The binder, an antibody Fv, covers a patch of strands and loops on a cyclophilin TM1367-like domain-containing protein from unclassified Euryarchaeota. This surface combines aromatic side chains, a proline and isoleucine in a loop, and several acidic residues.

Target sequence: MRSEEMAHVRISFRDGPQVTVEIRDEKTASVRALVDKLPFKSKAQTWGDEVYFSVPFHAPREQDSRMEMEVGEVAFWPDGDAIALFFGPTPISEGLAPMAFSPCNILGRVVGNPAVLKQVKPGTPLEVTRA

Starting binder: VH: EVQLVQSGPELKKPGASVKVSCKASGYTFTSGLINWVRQAPGQGLEWMGWISPGSGDTTYADDFKGRFVFSLDTSVSTAYLQISSLKAEDTAVYYCERIGRTTNWGQGTLVTVSS VL: DIQVTQSPSSLSASVGDRVTITCITSTDVIRMINWYQQKPGKVPKLLISGASTLQPGVPSRFSGSGSGTDFTLTISSLQPEDVATYYCLQASPNLWTFGQGTKVEIK

Computed backbone of the complex, before any changes:
Amino acid sequence: MRSEEMAHVRISFRDGPQVTVEIRDEKTASVRALVDKLPFKSKAQTWGDEVYFSVPFHAPREQDSRMEMEVGEVAFWPDGDAIALFFGPTPISEGLAPMAFSPCNILGRVVGNPAVLKQVKPGTPLEVTRA
Amino acid sequence: EVQLVQSGPELKKPGASVKVSCKASGYTFTSGLINWVRQAPGQGLEWMGWISPGSGDTTYADDFKGRFVFSLDTSVSTAYLQISSLKAEDTAVYYCERIGRTTNWGQGTLVTVSS
Amino acid sequence: DIQVTQSPSSLSASVGDRVTITCITSTDVIRMINWYQQKPGKVPKLLISGASTLQPGVPSRFSGSGSGTDFTLTISSLQPEDVATYYCLQASPNLWTFGQGTKVEIK
Repeated sequence: MRSEEMAHVRISFRDGPQVTVEIRDEKTASVRALVDKLPFKSKAQTWGDEVYFSVPFHAPREQDSRMEMEVGEVAFWPDGDAIALFFGPTPISEGLAPMAFSPCNILGRVVGNPAVLKQVKPGTPLEVTRA
Repeated sequence: EVQLVQSGPELKKPGASVKVSCKASGYTFTSGLINWVRQAPGQGLEWMGWISPGSGDTTYADDFKGRFVFSLDTSVSTAYLQISSLKAEDTAVYYCERIGRTTNWGQGTLVTVSS
Repeated sequence: DIQVTQSPSSLSASVGDRVTITCITSTDVIRMINWYQQKPGKVPKLLISGASTLQPGVPSRFSGSGSGTDFTLTISSLQPEDVATYYCLQASPNLWTFGQGTKVEIK
């Protein structure tokens, strides 16, 4: 495994934070689809302590997809072709752990403190680039 | 097992209010959200909005902003739908639906509004 | 707001017939379409999520397809127990919109 394949993705919110995402080692369909489409622009939406945004690609639901997330996880949502960043409880969470609206494919984790995502407002323009 | 048990049928006059209850059991009530869905006689399903028992957050569909209020009593694991200033066109079956790890429906509550 | 339009509003078919129900949305909803079955006098039951994912316990004669704005529920061989009204539902975290429903009957 090479350091370039531990690739990092940067998500830059207009007038907001920049976050770096460390992409998982496994070359899943979702990871490959994301890397192939960089760079691209989108707009943020929120759902509790989740920021998500549409992406210009699709990947099928993966064997290890799940609704239960950890704080800091980043996932692809096949039903809405979106990337979700989880930084705390969502409206369907049981406790402090995030829960996705429906099963998502895991892409990686936010580097550093994901709580900076609390600043992001619905409609915020963003760009996703290779870091 | 997850169960949602709703209050019994209501017969009301126009202008009155009604409060439909939805008592949850078989899971942690603060887990998941509660949808409210309306079905007028002979008509289709109509989404009214949701309330999150965990956070208290609400979202209402545009047509249900105003006279329709969602609320909770977490001490008895119960969600409520209150409808004020009842109109004849509010006659319907009102369902609660839990969305979480599983999806579960209450049995429905018929509210009849008649002069 | 999203408009969700089903067609036909009703249909009558024979046991064994292939039945197709169409759902069209006013905007691109990707795959955020669920299909519900409501048998007479019963509560709704989720059949298909995410346009095409069959729910556990749902017979394999049911299938869903489509993406974007055009979606289809197919019953490959209609059975007597399939008499029901079928609803498509656009379902996203903050907005849910049911179609008008399609009543399916046996000739």

Binder residues are marked HC (heavy chain) or LC (light chain), and unmarked residues are the target's. Numbering runs sequentially along each chain. All structures and outcomes here are computed predictions, not laboratory measurements. Each mutant is made from the current lead, the best design so far, and compared with it.

Q: Suppose the binder has serine in place of LC Asn94. Is it predicted to be a poorer binder?

A: Yes, a much poorer one. The asparagine hydrogen-bonds to the backbone of Thr46, and the mutant has no reliable pose. Serine may be too short to reach that backbone.

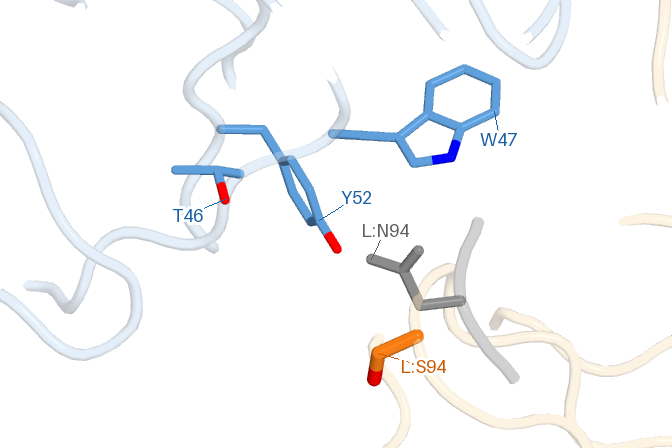
Serine in place of LC Asn94 near Thr46, Trp47 and Tyr52, with the old side chain gray, the new one orange and target residues blue. Only one of the repeated predictions is pictured each time, with dashes for its possible hydrogen bonds; only those that persist from model to model count as bonds in the text.

Q: What would you expect tyrosine in place of LC Gly50 to do to binding?

A: Probably weaken it greatly. The glycine makes no lasting target contact, and with tyrosine the binder's placement becomes uncertain. Crowding is possible, but the contacts do not explain the result.

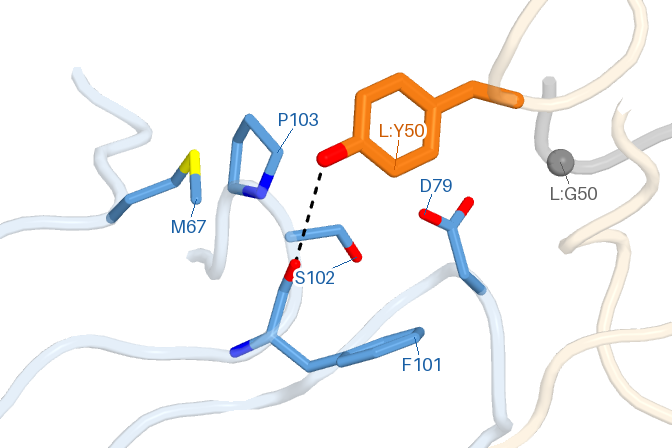
Tyrosine in place of LC Gly50, with Met67, Asp79 and Phe101.

Q: Is the mutant with glutamine in place of HC Arg101 predicted to bind more strongly than the current lead?

A: No, far more weakly. The arginine forms salt bridges with Glu68 and Glu94, whereas the mutant finds no convincing pose. Glutamine is polar but neutral, so the missing charge is the likely cause.

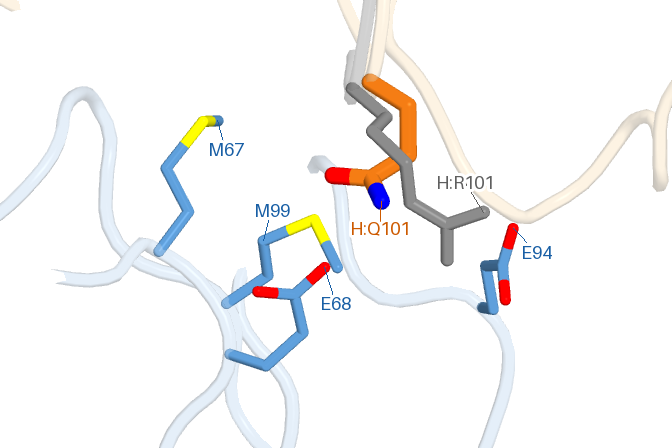
Glutamine in place of HC Arg101, overlaid on the lead's pose near Glu68 and Glu94.

Q: With glutamate in place of HC Gly32, would binding suffer?

A: Yes, it is predicted to suffer badly. The glycine just grazes Pro91, Ile92 and Ser93, and the mutant cannot be placed reliably. There may be little room for a charged side chain beside this loop.

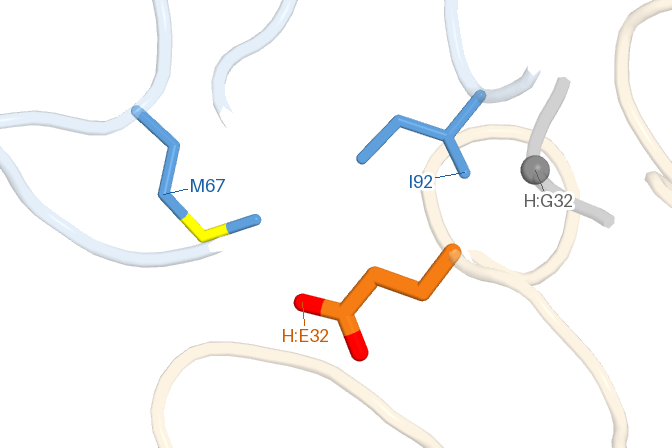
Glutamate in place of HC Gly32, with Met67 and Ile92.

Q: Suppose threonine stands in place of HC Leu33. Does that make a poorer binder?

A: Yes, a far poorer one in the prediction. The leucine rests against Ile92, while threonine leaves the pose unresolved. A shorter, more polar side chain presumably covers that hydrophobic neighbour less well.

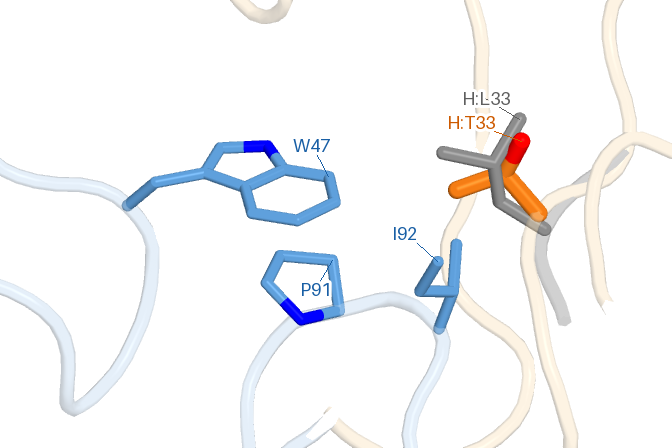
Threonine in place of HC Leu33, overlaid on the lead's pose near Pro91 and Ile92.

Q: What effect on binding is expected from threonine in place of LC Pro93?

A: It probably weakens. The proline nestles against Trp47, Trp77 and Phe101, and its backbone hydrogen-bonds to Trp47. Threonine only brushes Gln45, Thr46 and Trp47. The pose shifts, parting HC Leu33 from Ile92 and HC Trp50 from Pro91. New contacts, including a salt bridge from HC Asp57 to Lys118, apparently cannot replace the fit of proline's ring among the aromatics.

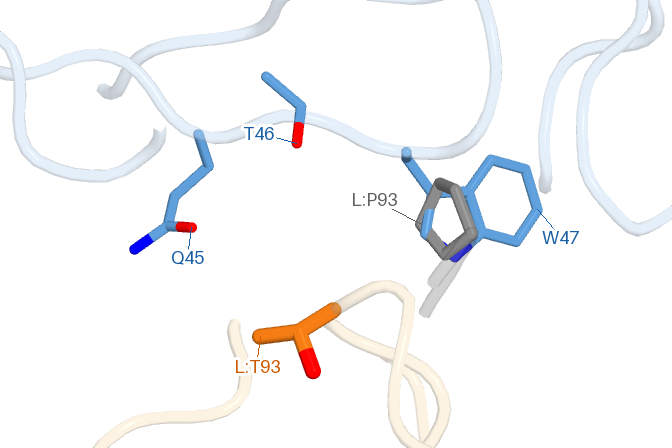
Threonine in place of LC Pro93 near Gln45, Thr46 and Trp47, with the old binder overlaid on the new pose.

Q: Is the binder stronger with glutamate in place of LC Ile30 and glycine in place of LC Pro93?

A: No, it is predicted to be much weaker. In the lead, the isoleucine skims Asp79 and Gly80 and the proline meets the aromatic cluster. The mutant has no dependable pose. Either added negative charge or loss of the rigid ring could be responsible.

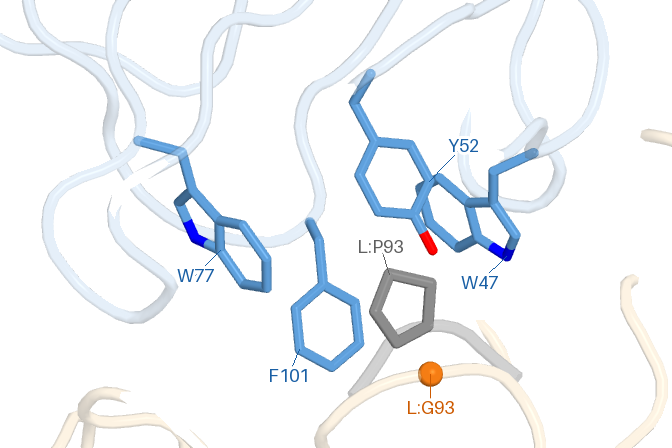
Glycine in place of LC Pro93, overlaid on the lead's pose near Trp47, Trp77 and Phe101.

Q: With glutamine in place of LC Ile30, would binding suffer?

A: No, predicted binding improves. Where isoleucine hardly reaches Asp79 and Gly80, glutamine lies against Gly80 and Asp81. Its longer, neutral, polar side chain seems to suit this acidic edge. This mutant becomes the current lead.

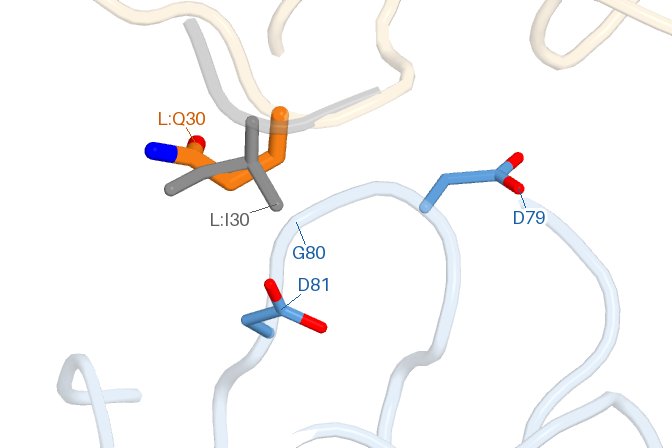
Glutamine in place of LC Ile30, with Asp79, Gly80 and Asp81.

Q: Suppose the binder has glutamate in place of LC Met32. Is it expected to be a poorer binder?

A: Yes, a poorer one. Glutamate keeps methionine's packing with Trp77 and Gly80 and adds a backbone hydrogen bond with Asp79. The cost of a negative charge near Asp79 and Asp81 may outweigh that gain.

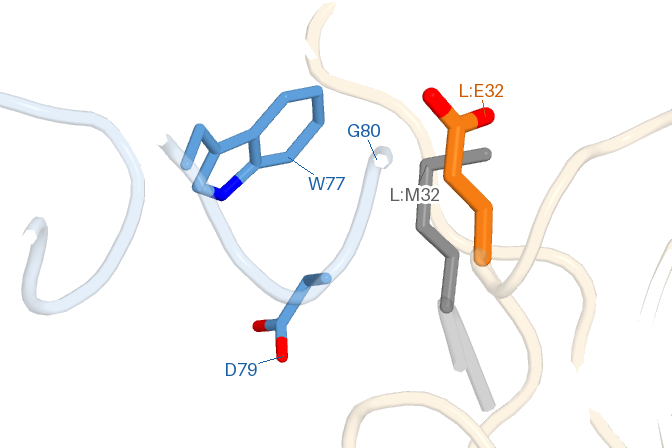
Glutamate in place of LC Met32, with Trp77, Asp79 and Gly80.

Q: What would you expect from lysine in place of HC Ser52 together with aspartate in place of LC Pro93?

A: Probably much weaker binding. The serine sits against Pro91 and hydrogen-bonds to its backbone, but the mutant adopts a different pose, with lysine against Met99. The aspartate leaves proline's aromatic partners and merely grazes Pro91 and Ile92. The effects of the two mutations cannot be separated.

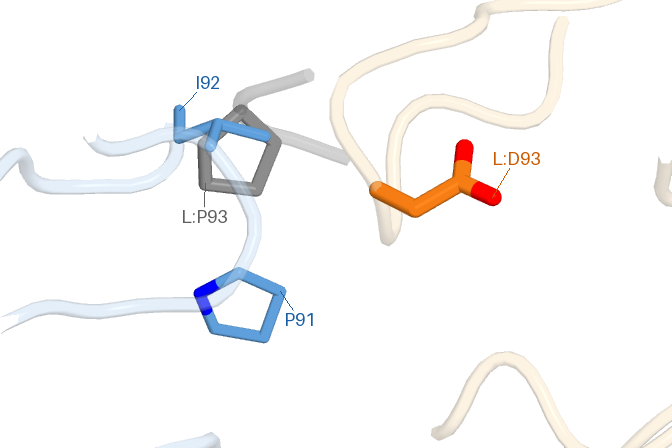
Aspartate in place of LC Pro93 near Pro91 and Ile92, with the old binder overlaid on the new pose.

Q: Is the mutant with arginine in place of HC Trp50 and histidine in place of HC Gly54 stronger than the current lead?

A: No, its computed binding is far weaker. The tryptophan packs against Pro91 and the glycine lightly touches Ser93, while the mutant yields no trustworthy pose. Losing the aromatic face over Pro91 is a plausible cause, though histidine may contribute.

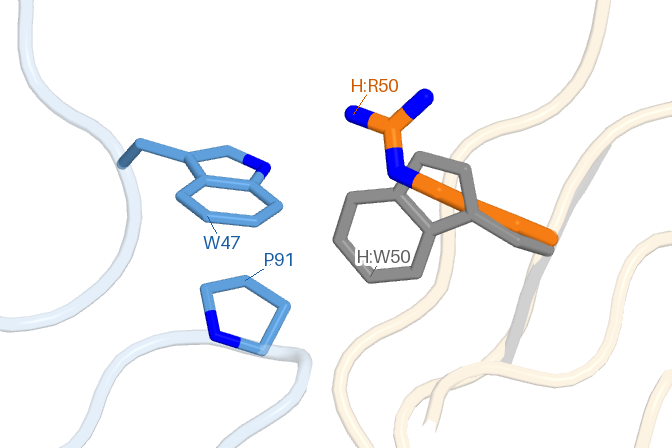
Arginine in place of HC Trp50, overlaid on the lead's pose near Trp47 and Pro91.

Q: With valine in place of HC Leu33 and isoleucine in place of LC Pro93, would binding suffer?

A: Yes, severely, as modelled. The pose shifts: valine meets Pro91 instead of Ile92, and isoleucine meets Gln45 instead of the aromatics. HC Asp57 also comes close to the like-charged Asp49. Both replacements are hydrophobic, which suggests that shape matters at one or both positions.

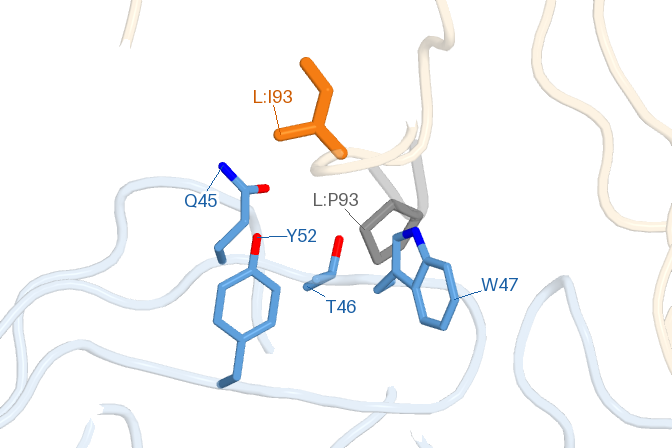
Isoleucine in place of LC Pro93 near Gln45 and Trp47, with the old binder overlaid on the new pose.

Q: Suppose the binder has leucine in place of HC Gly54 and methionine in place of LC Trp96. Is it a poorer binder?

A: No, it is predicted to be a better one. Leucine packs against Ser93, which glycine scarcely reaches, and methionine takes over tryptophan's contact with Phe101. HC Thr28 loses its hold on Glu94, and HC Gly32 its backbone hydrogen bond with Ile92. Added packing or a more adaptable fit at Phe101 may compensate, but neither mutation can be credited alone. Both join LC Gln30 in the current lead.

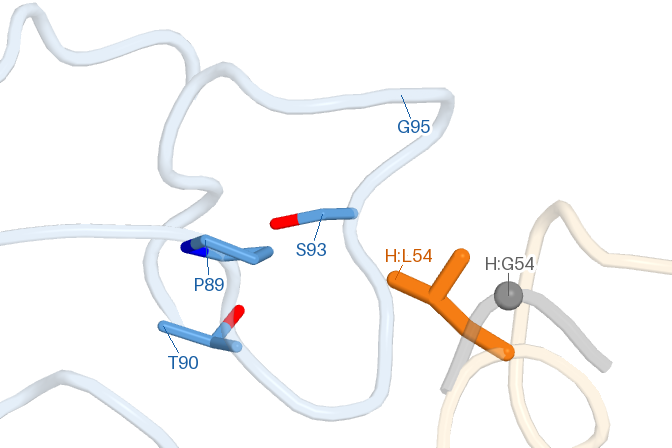
Leucine in place of HC Gly54, with Pro89, Thr90, Ser93 and Gly95.

Q: What are arginine in place of LC Pro93 and tryptophan in place of LC Asn94 expected to do to binding?

A: Probably weaken it sharply. Arginine makes no stable target contact. Tryptophan inherits proline's partners Trp47, Trp77 and Phe101, and hydrogen-bonds to Tyr52 where asparagine bonds to Thr46. Meanwhile HC Leu33 loses its packing with Ile92, as do HC Trp50 and HC Ser52 with Pro91. Filling the aromatic site this way seems to disturb the heavy chain's fit.

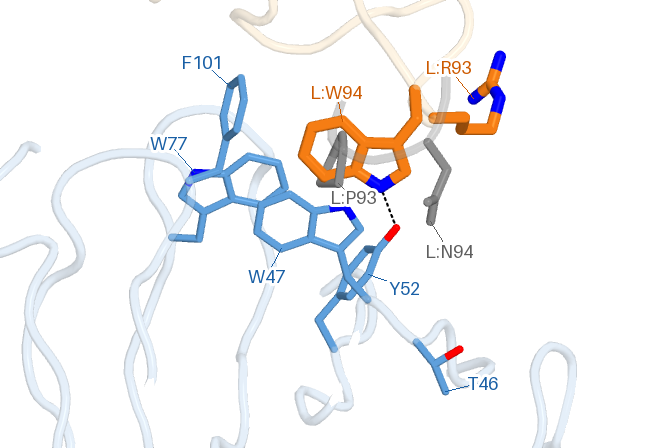
Arginine in place of LC Pro93 and tryptophan in place of LC Asn94, with Trp47, Tyr52, Trp77 and Phe101.

Q: Is the binder predicted to be stronger with tryptophan in place of LC Arg31?

A: No, weaker. Tryptophan preserves the packing with His58 and Asp79 and the backbone hydrogen bond with Asp79. It gives up arginine's hydrogen bond to His58 and salt bridge with Asp81, which likely explains the decline. LC Met32 also loses a backbone hydrogen bond with Asp79.

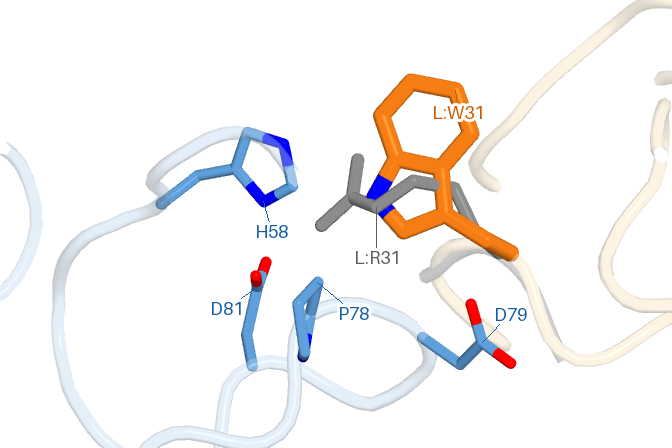
Tryptophan in place of LC Arg31, with His58, Asp79 and Asp81.

Q: With threonine in place of LC Arg31, would binding suffer?

A: Yes, a large loss is predicted. Threonine keeps the backbone bond and adds a hydrogen bond to Asp79, but arginine's packing, His58 bond and salt bridge all go, as does LC Met32's bond with Asp79. The milder result with tryptophan suggests that bulk counts here as well as charge.

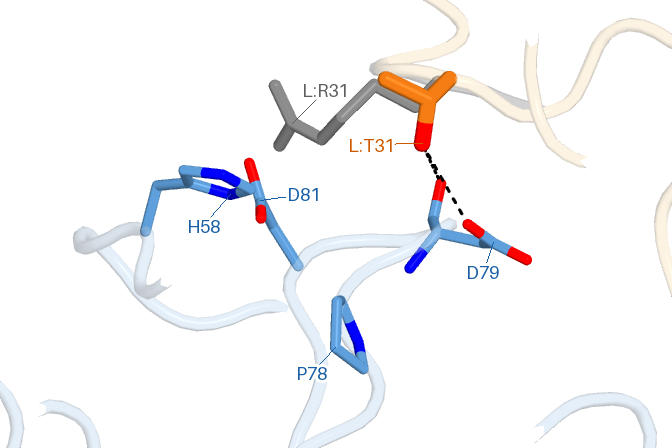
Threonine in place of LC Arg31, with His58, Asp79 and Asp81.

Q: Suppose the binder has arginine in place of HC Gly100 and alanine in place of LC Arg31. Is it a poorer binder?

A: Yes, a much poorer one is predicted. The glycine is in faint contact with Met67 and Ile92, and the mutant has no clear pose. The new arginine may crowd that spot, and alanine cannot reproduce the side-chain bonds to His58 and Asp81, so either could be at fault.

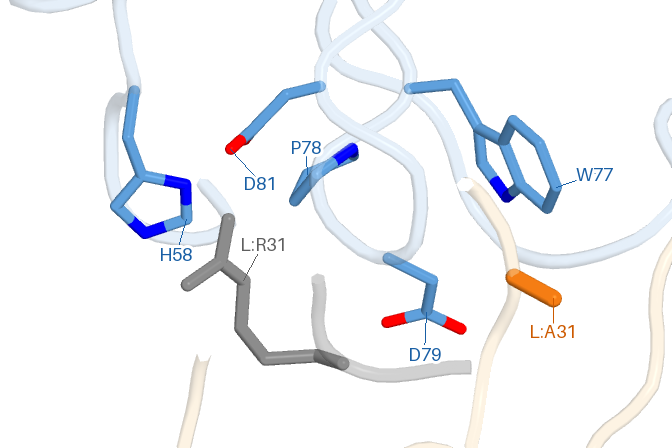
Alanine in place of LC Arg31, overlaid on the lead's pose near His58, Asp79 and Asp81.

The best design overall has glutamine in place of LC Ile30, leucine in place of HC Gly54 and methionine in place of LC Trp96. It is predicted to bind far better than the starting binder, and its interface is modelled with confidence.

Final binder: VH: EVQLVQSGPELKKPGASVKVSCKASGYTFTSGLINWVRQAPGQGLEWMGWISPLSGDTTYADDFKGRFVFSLDTSVSTAYLQISSLKAEDTAVYYCERIGRTTNWGQGTLVTVSS VL: DIQVTQSPSSLSASVGDRVTITCITSTDVQRMINWYQQKPGKVPKLLISGASTLQPGVPSRFSGSGSGTDFTLTISSLQPEDVATYYCLQASPNLMTFGQGTKVEIK

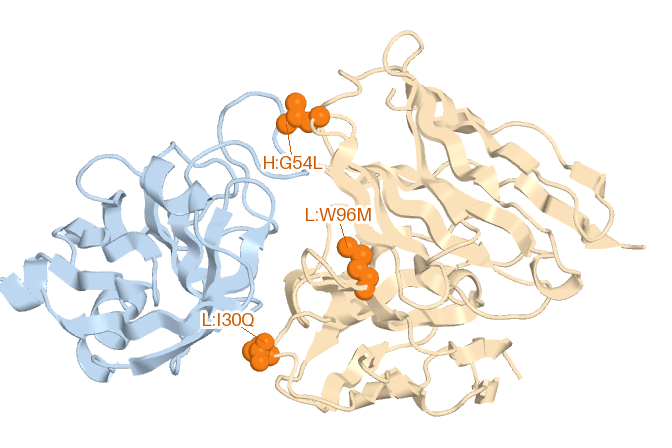
The whole final complex, with the target pale blue, the binder pale orange and the side chains that differ from the start as orange spheres.

On the light chain, the predictions favor the compact ring of LC Pro93 against Trp47, Trp77 and Phe101, with LC Asn94 bonding to the backbone of Thr46. They favor long, positive side chains facing the acids: LC Arg31 at Asp81, and HC Arg101 at Glu68 and Glu94. Beside Gly80 they prefer uncharged residues, the polar LC Gln30 and the hydrophobic LC Met32.

Around Pro91 and Ile92, they favor nonpolar packing from HC Leu33 and HC Trp50, alongside the small HC Ser52. HC Leu54 at Ser93 and LC Met96 at Phe101 are favored as a pair. The predictions argue against replacing LC Pro93, shortening HC Leu33 or LC Asn94, removing either arginine, putting glutamate at position 32 of either chain, or adding a bulky ring at LC Gly50.